# Substitutions in a minibinder against a halobacterial DUF317 protein

The target is a DUF317 domain-containing protein from Halobacteria: MAVHNSREEGDRVGTLPGVVPFSLEYSTRLSWELGSRSVQDEEATLLGTWTHEGRKWRVSLFAVTSETALIRVRTPVGRERFYGAIRSELDSALQELESTPLWHRLE

The starting design is an 84-residue helical minibinder: SRFQRQLRFLKKLNEYMLEIAEREGLPGAARELRAFIKDLDSMARTGSRRGFRILKLLILREAEDFAASQGVSVEEFMAEAMAN

This is the structural model for those sequences.
């Protein structure tokens, strides 16, 4: 564990920021270019956007295909991070986002 | 076409990983690999490239993990997948 490159391990696991109230078992971080183009070119369909009260974090969930998903996280300084994921894991992600009092739906 | 060749390659890679997952009792991985195969089959049938780059990246990242579990490079792993 301690000997692994943390950058590589983070990319492989696709670990979401800790403030996000859910985790994904199988995901990977995407380049900004791939993620932003997927949204811009309408390859990803928005399912919803939530914000963290008082911290300006935002999380958006997108459907890409019947089996794959895209997650966009916007940090407080305005940087966007994109993650590819398995669509079936979004059910628990939606449940957590809707049940936590710290996150509020914007759209 | 080149797109159809890529889909066939990725499907064989998924099938090889699925065989390993089933042999080693990894039902979570097996479910995800079957989902990837379903997407690949749909893209092959329709010709749609929607989401292909994301799907490919997810599959290749999974292959890196499987290769590591087998003690080989991902290049060696993919070569074995193509050979059976």
């Amino acid at each position: 564990m301690a000997v692994h490159n943390s950058r590589e391990e983070g990319d492989r696991v696709g670990t979401l920021p800790g403030v996000v109230p859910f985790s994904l078992e199988y995901s990977t971080r995407l380049s900004w270019e791939l993620g932003s183009r997927s949204v811009q070119d309408e390859e990803a369909t928005l399912l919803g956007t939530w914000t963290h009260e008082g911290r300006k974090w935002r999380v958006s969930l997108f459907a890409v295909t019947s089996e794959t998903a895209l997650i966009r996280v916007r940090t407080p300084v305005g940087r966007e991070r994109f993650y590819g994921a398995i669509r079936s894991e979004l059910d628990s992600a939606l449940q957590e986002l809707e049940s936590t009092p710290l996150w509020h739906r914007l759209e | 076409s080149r797109f159809q060749r890529q889909l066939r390659f990725l499907k064989k890679l998924n099938e090889y990983m699925l065989e390993i997952a089933e042999r080693e009792g990894l039902p979570g991985a097996a479910r995800e690999l079957r989902a990837f195969i379903k997407d690949l089959d749909s893209m092959a049938r329709t010709g749609s490239r929607r989401g292909f780059r994301i799907l490919k990246l997810l599959i290749l990242r999974e292959a890196e993990d499987f290769a590591a579990s087998q003690g080989v490079s991902v290049e060696e792993f993919m070569a074995e997948a193509m050979a059976n």

The site combines a largely nonpolar patch, including target Tyr26, Leu30, Leu34, Val64 and Ile86, with the hydroxyl groups of Thr28, Thr65 and Thr68 and the acids Glu25, Glu43, Glu67 and Glu89. The binder meets it mainly through helix 2, which lies against target Glu67 and Ile86, and helix 3, which covers target Thr28 and Leu30. All structures and effects on binding are computed rather than measured, reflecting how a prediction model rates each interface.

## Design 1: R50S, E62T and D65Q

Combining R50S, E62T and D65Q leaves predicted affinity about level with the starting design, which remains the running best. In the loop before helix 3, Ser50 gives up arginine's hydrogen bonds to target Glu43, Thr45 and Val64. On helix 3, Gln65 loses a salt bridge to target Arg12, while Thr62 trades packing against target Tyr26 for a hydrogen bond to Thr28. The binder shifts, and gains may offset losses.

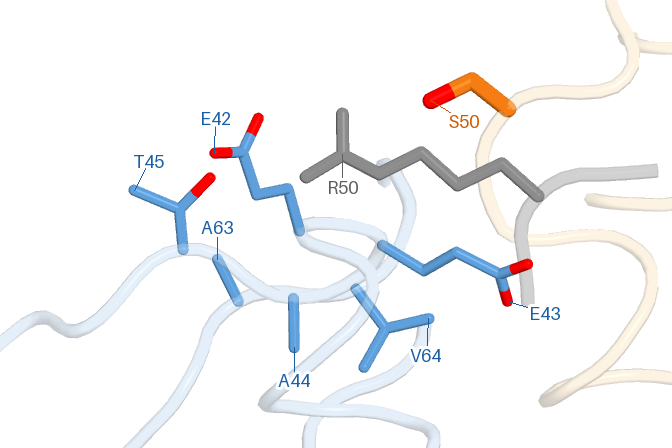
R50S near target Glu43, Thr45 and Val64, with the old side chain gray, the new one orange and target residues blue. Each close-up shows one of several predicted models, with close polar atoms joined by dashes; the text goes by what most predictions agree on, which may be fewer bonds.

## Design 2: A35I

The A35I design scores below the running best. Ala35 on helix 2 rests against target Glu67, and with isoleucine the model cannot place the binder reliably. A branched side chain may be too bulky here.

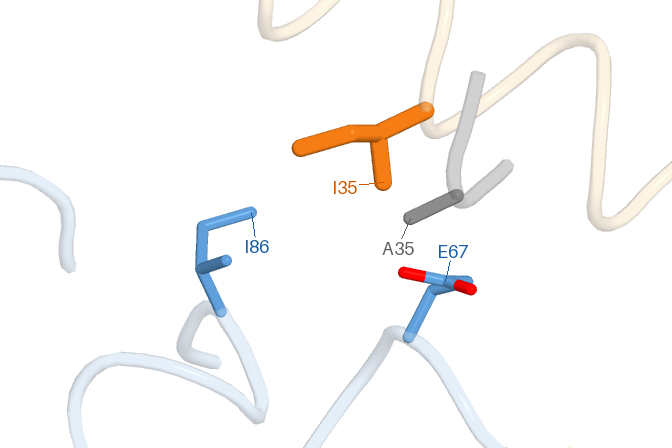
A35I beside target Glu67 and Ile86.

## Design 3: D39K and I54Y

With D39K and I54Y, predicted affinity falls sharply. In the running best, Asp39 on helix 2 hydrogen-bonds to target Thr65, and Ile54 on helix 3 lies against target Leu30 and Val64. No dependable arrangement emerges for the variant, so the reversed charge, the large ring or both could be responsible.

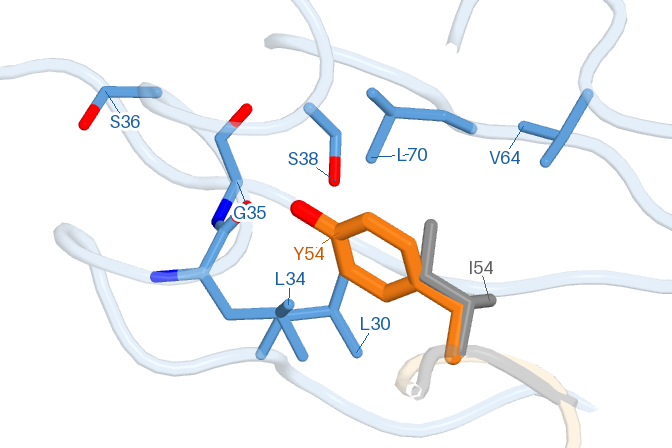
I54Y overlaid on the earlier pose, among target Leu30, Leu34, Ser38 and Val64.

## Design 4: K11R, E32Q and I54E

K11R, E32Q and I54E together make the modelled interaction stronger, and all three enter the running best. Glu32 on helix 2 sits near target Glu25 and Glu89; neutral Gln32 plausibly relieves that repulsion while touching target Tyr26 and Ala85. Glu54 contacts target Ser38 and Val64 but brings its own negative charge close to Glu43. Position 11 on helix 1 has no consistent partner before or after. As the binder moves, its Arg31 gains a salt bridge to target Glu25. No single substitution can be credited.

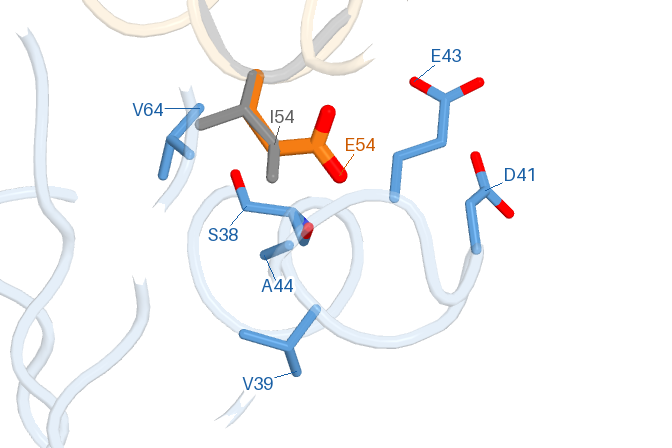
I54E near target Ser38, Glu43 and Val64, with the old binder overlaid on the new pose.

## Design 5: Q32R and D65N

The design carrying Q32R and D65N is predicted to bind worse. Arg32 keeps target Tyr26 but exchanges Ala85 for Ile86, and position 65 only grazes the target either way. In the altered pose, binder Asp39 loses hydrogen bonds to target Thr68 and the Glu67 backbone, so the cost may arise away from the substitutions themselves.

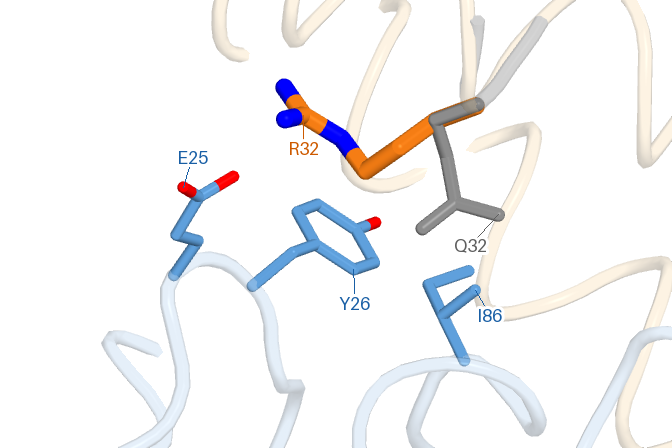
Q32R near target Glu25, Tyr26 and Ile86, with the old binder overlaid on the new pose.

## Design 6: S42E

S42E is expected to enhance affinity and joins the running best. Neither serine nor glutamate at this helix 2 position holds a steady target contact here. Binder Leu57 gains packing against target Leu34, but the contacts offer no clear explanation.

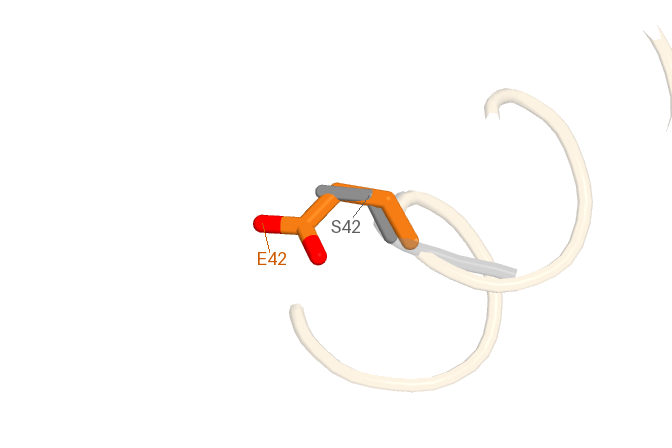
S42E, with no target residue close enough to draw.

## Design 7: R50W, G51H and E62F

With R50W, G51H and E62F, the design scores far below the running best, and its placement is uncertain. Phenylalanine cannot make the hydrogen bonds that Glu62 now forms with target Tyr26 and Thr28. Loop residues 50 and 51 merely brush the target around Glu43 and Val64, though rings there could crowd the surface or distort the loop.

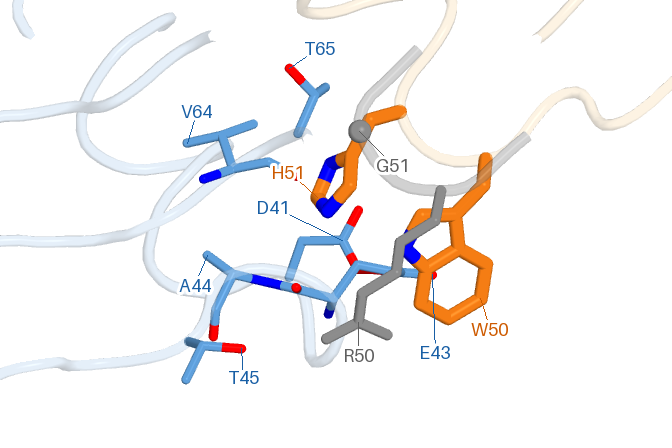
G51H and R50W near target Glu43, Thr45, Val64 and Thr65.

## Design 8: D39Q

D39Q alone is expected to reduce affinity greatly. In the running best, Asp39 hydrogen-bonds to target Thr65, Ser66, Thr68 and the backbone of Glu67. A short carboxylate suits such a cluster of hydroxyl and backbone donors. Glutamine, longer and neutral, probably cannot reproduce that fit, and the model finds no convincing way to dock it.

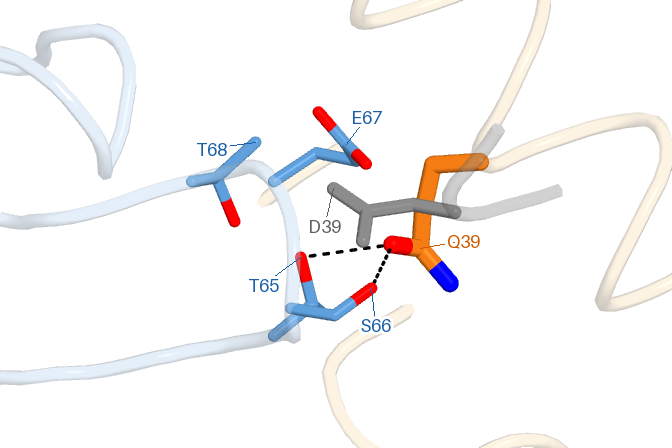
D39Q beside target Thr65, Ser66, Glu67 and Thr68.

## Design 9: Q32L and E62L

After Q32L and E62L, the modelled interaction gets much weaker, with no trustworthy pose. Both original residues lean on target Tyr26, which might seem a natural partner for leucine. Leucine, however, cannot replace Glu62's hydrogen bonds to target Tyr26 and Thr28, one possible cause that is not separated from the change at 32.

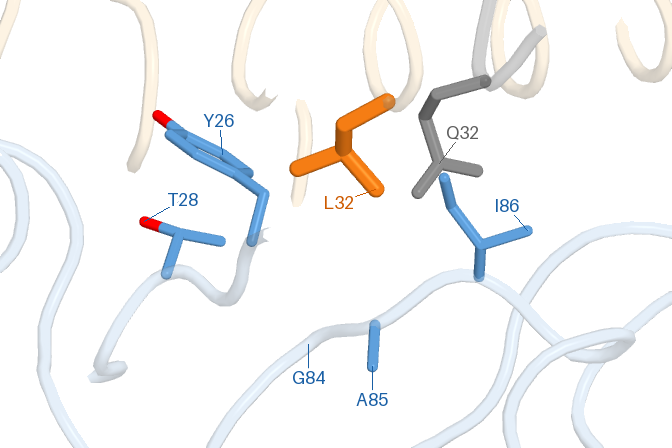
Q32L among target Tyr26, Thr28, Ala85 and Ile86.

## Design 10: A29E, D39L and E62Q

A29E, D39L and E62Q give a steep fall in predicted affinity and leave the binder's position unresolved. Leu39 removes the carboxylate that engages target Thr65 through Thr68, which design 8 suggests could be enough. Replacing small Ala29 on helix 2 and neutralizing Glu62, both against target Tyr26, may also contribute.

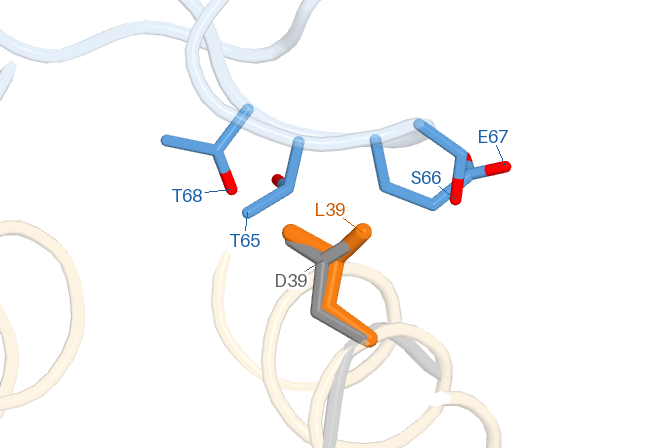
D39L overlaid on the earlier pose, beside target Thr65, Ser66, Glu67 and Thr68.

## Design 11: E54I and A63G

With E54I and A63G, predicted affinity rises sharply, and both are carried forward. The restored Ile54 keeps glutamate's contacts with target Ser38, Glu43 and Val64, adds Ala44, and removes a negative charge beside Glu43. Binder Leu26 also reaches target Val3. This suggests that design 4 improves despite I54E. Still, Gly63 could matter by altering helix 3, although position 63 has no regular target contact.

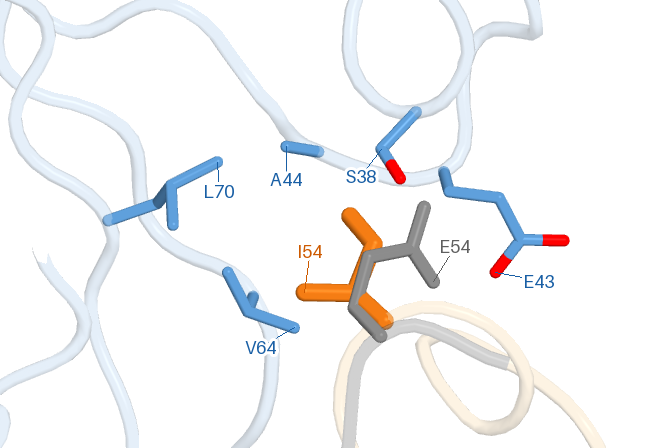
E54I among target Ser38, Glu43, Ala44 and Val64.

## Design 12: A35L, F36V and D65K

The combination of A35L, F36V and D65K is predicted to bind far worse. Asp65 now rests on target Ala2 and His4, whereas Lys65 hydrogen-bonds to the target Glu25 backbone. On helix 2, Leu35 presses on target Glu67 and position 36 stays marginal. The binder shifts, losing the salt bridge from its Arg31 and its packing at Leu26 and Ala29, which may outweigh the new contacts.

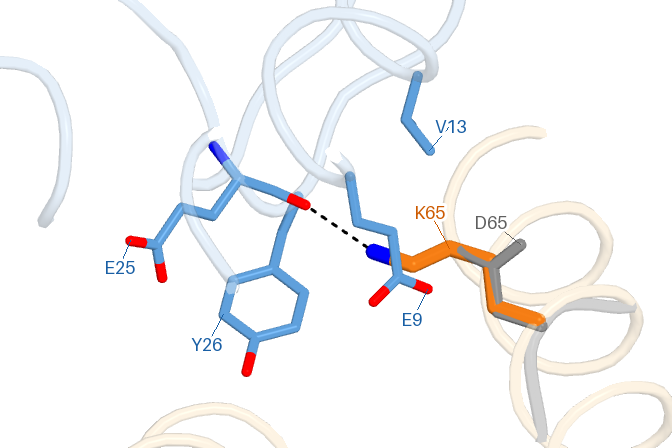
D65K near target Glu9, Val13, Glu25 and Tyr26, with the old binder overlaid on the new pose.

## Design 13: E62D and E80R

E62D with E80R scores far below the running best. The shorter Asp62 loses hold of target Tyr26 and Thr28, and the binder moves off target Val3 and its salt bridge with Glu25. Position 80 on helix 4 has no stable contact in either form, but its charge reversal cannot be ruled out as a cause.

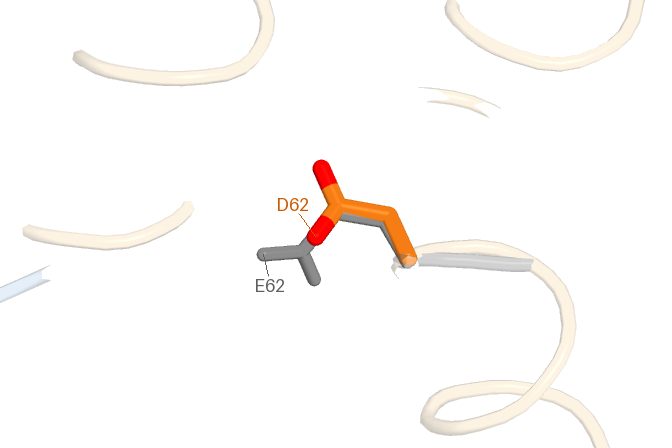
E62D with the old binder overlaid on the new pose and no target residue close enough to draw.

## Design 14: D65N

D65N by itself makes the modelled interaction much weaker. Asn65 leaves target Ala2 and His4 and only skims Gly10, while binder Leu26 and Ala29 lose their packing in the changed pose. Asparagine is about the size of aspartate, so the charge probably helps hold the target's N-terminus. That role seems to depend on context, since design 1 tolerates Gln65 when this contact has not yet formed.

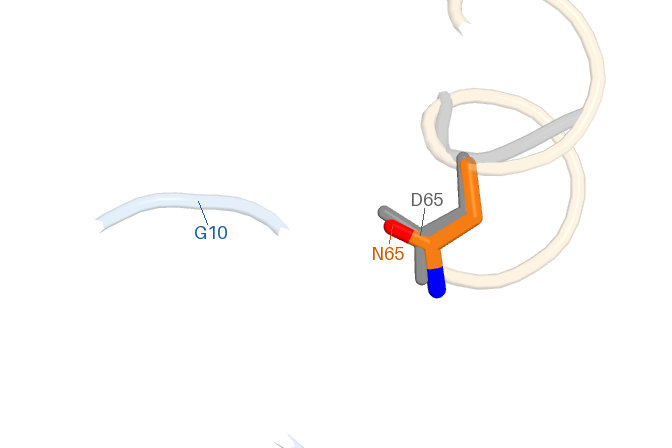
D65N near target Gly10, with the old binder overlaid on the new pose.

## Design 15: E15A, R50K and E62D

E15A, R50K and E62D leave predicted affinity essentially unchanged and are not kept. Position 15 on helix 1 lacks a steady partner, and Lys50, like arginine, makes only glancing contact. Here Asp62 loses target Tyr26 but retains its hydrogen bond to Thr28, to which binder Gln32 also bonds. Aspartate can therefore be tolerated, and its shortness alone does not explain design 13.

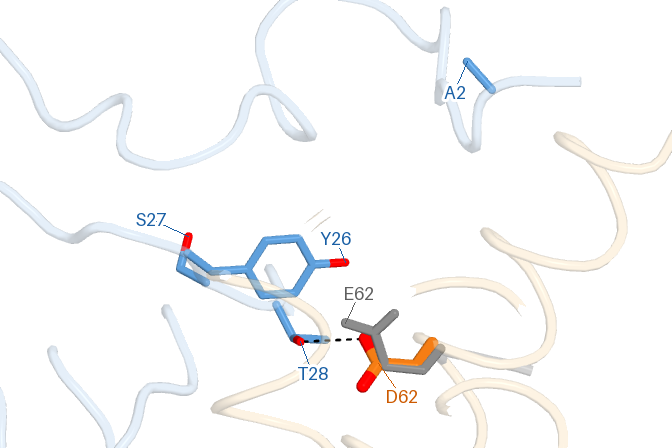
E62D near target Ala2, Tyr26, Ser27 and Thr28.

## Design 16: L26P, K38R and D65T

Together, L26P, K38R and D65T are expected to reduce affinity severely. Arg38 on helix 2 preserves lysine's salt bridge to target Glu67. The pose changes, however: loop residue Pro26 no longer meets target Val3, and Thr65 loses target Ala2 and His4. Release of the target's N-terminus is again a plausible cause.

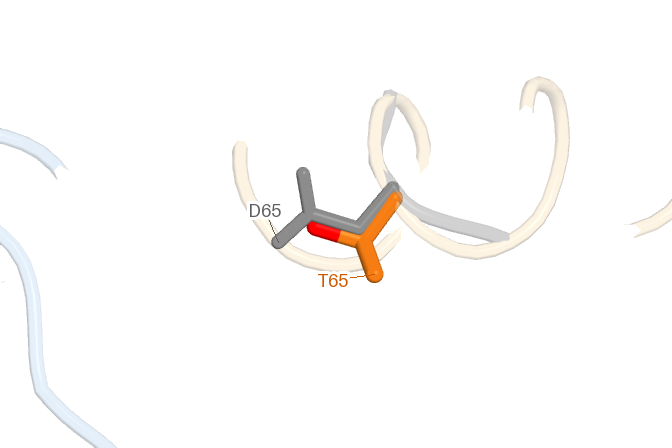
D65T with the old binder overlaid on the new pose and no target residue near enough to show.

## Design 17: Q70L

The Q70L design is predicted to bind much worse. Gln70 on helix 3 has no lasting target contact, while Leu70 packs against target Met1 and binder Glu24 gains target Val3. These added contacts do not explain the decline.

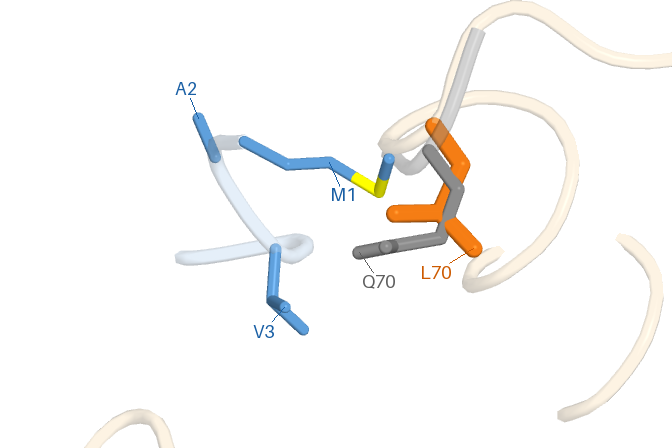
Q70L near target Met1, Ala2 and Val3, with the old binder overlaid on the new pose.

## The final design

The overall best is design 11: SRFQRQLRFLRKLNEYMLEIAEREGLPGAARQLRAFIKDLDEMARTGSRRGFRILKLLILREGEDFAASQGVSVEEFMAEAMAN

It differs from the start by K11R, E32Q, S42E and A63G, has a confidently modelled interface, and is predicted to bind far better. In this final model, binder Glu42 hydrogen-bonds to target Ser66, a possible role not evident in design 6.

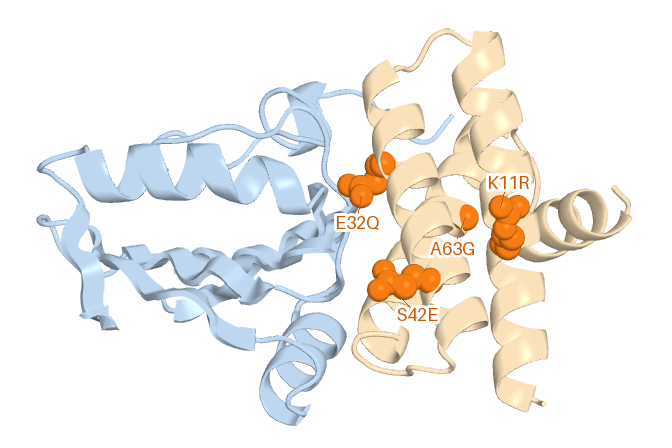
The final complex, with the target pale blue, the binder pale orange and side chains that differ from the start as orange spheres.

## What this target wants from a binder

The predictions most clearly favor aspartate at binder positions 39 and 65, each tested by a lone substitution. Asp39 bonds with target Thr65 through Thr68, and Asp65 meets target Ala2 and His4. Position 62 appears to need a hydrogen-bonding partner for target Thr28: glutamate serves, and threonine or aspartate is tolerated in some combinations.

With less direct evidence, the predictions favor neutral Gln32 by target Tyr26, nonpolar Ile54 by target Val64 and Glu43, and small Ala35. Glu42 scores above serine. Binder Arg31, Lys38 and Arg53 pair with target Glu25, Glu67 and Asp41, while binder Leu26, Leu57 and Leu58 cover target Val3, Leu34 and Leu30.

The predictions argue against neutralizing either aspartate, enlarging position 35 or placing leucine at 70, and more tentatively against acids at 32 or 54 and hydrophobic residues at 62. Although the site is rich in acids, each binder charge is best chosen for its immediate neighbors.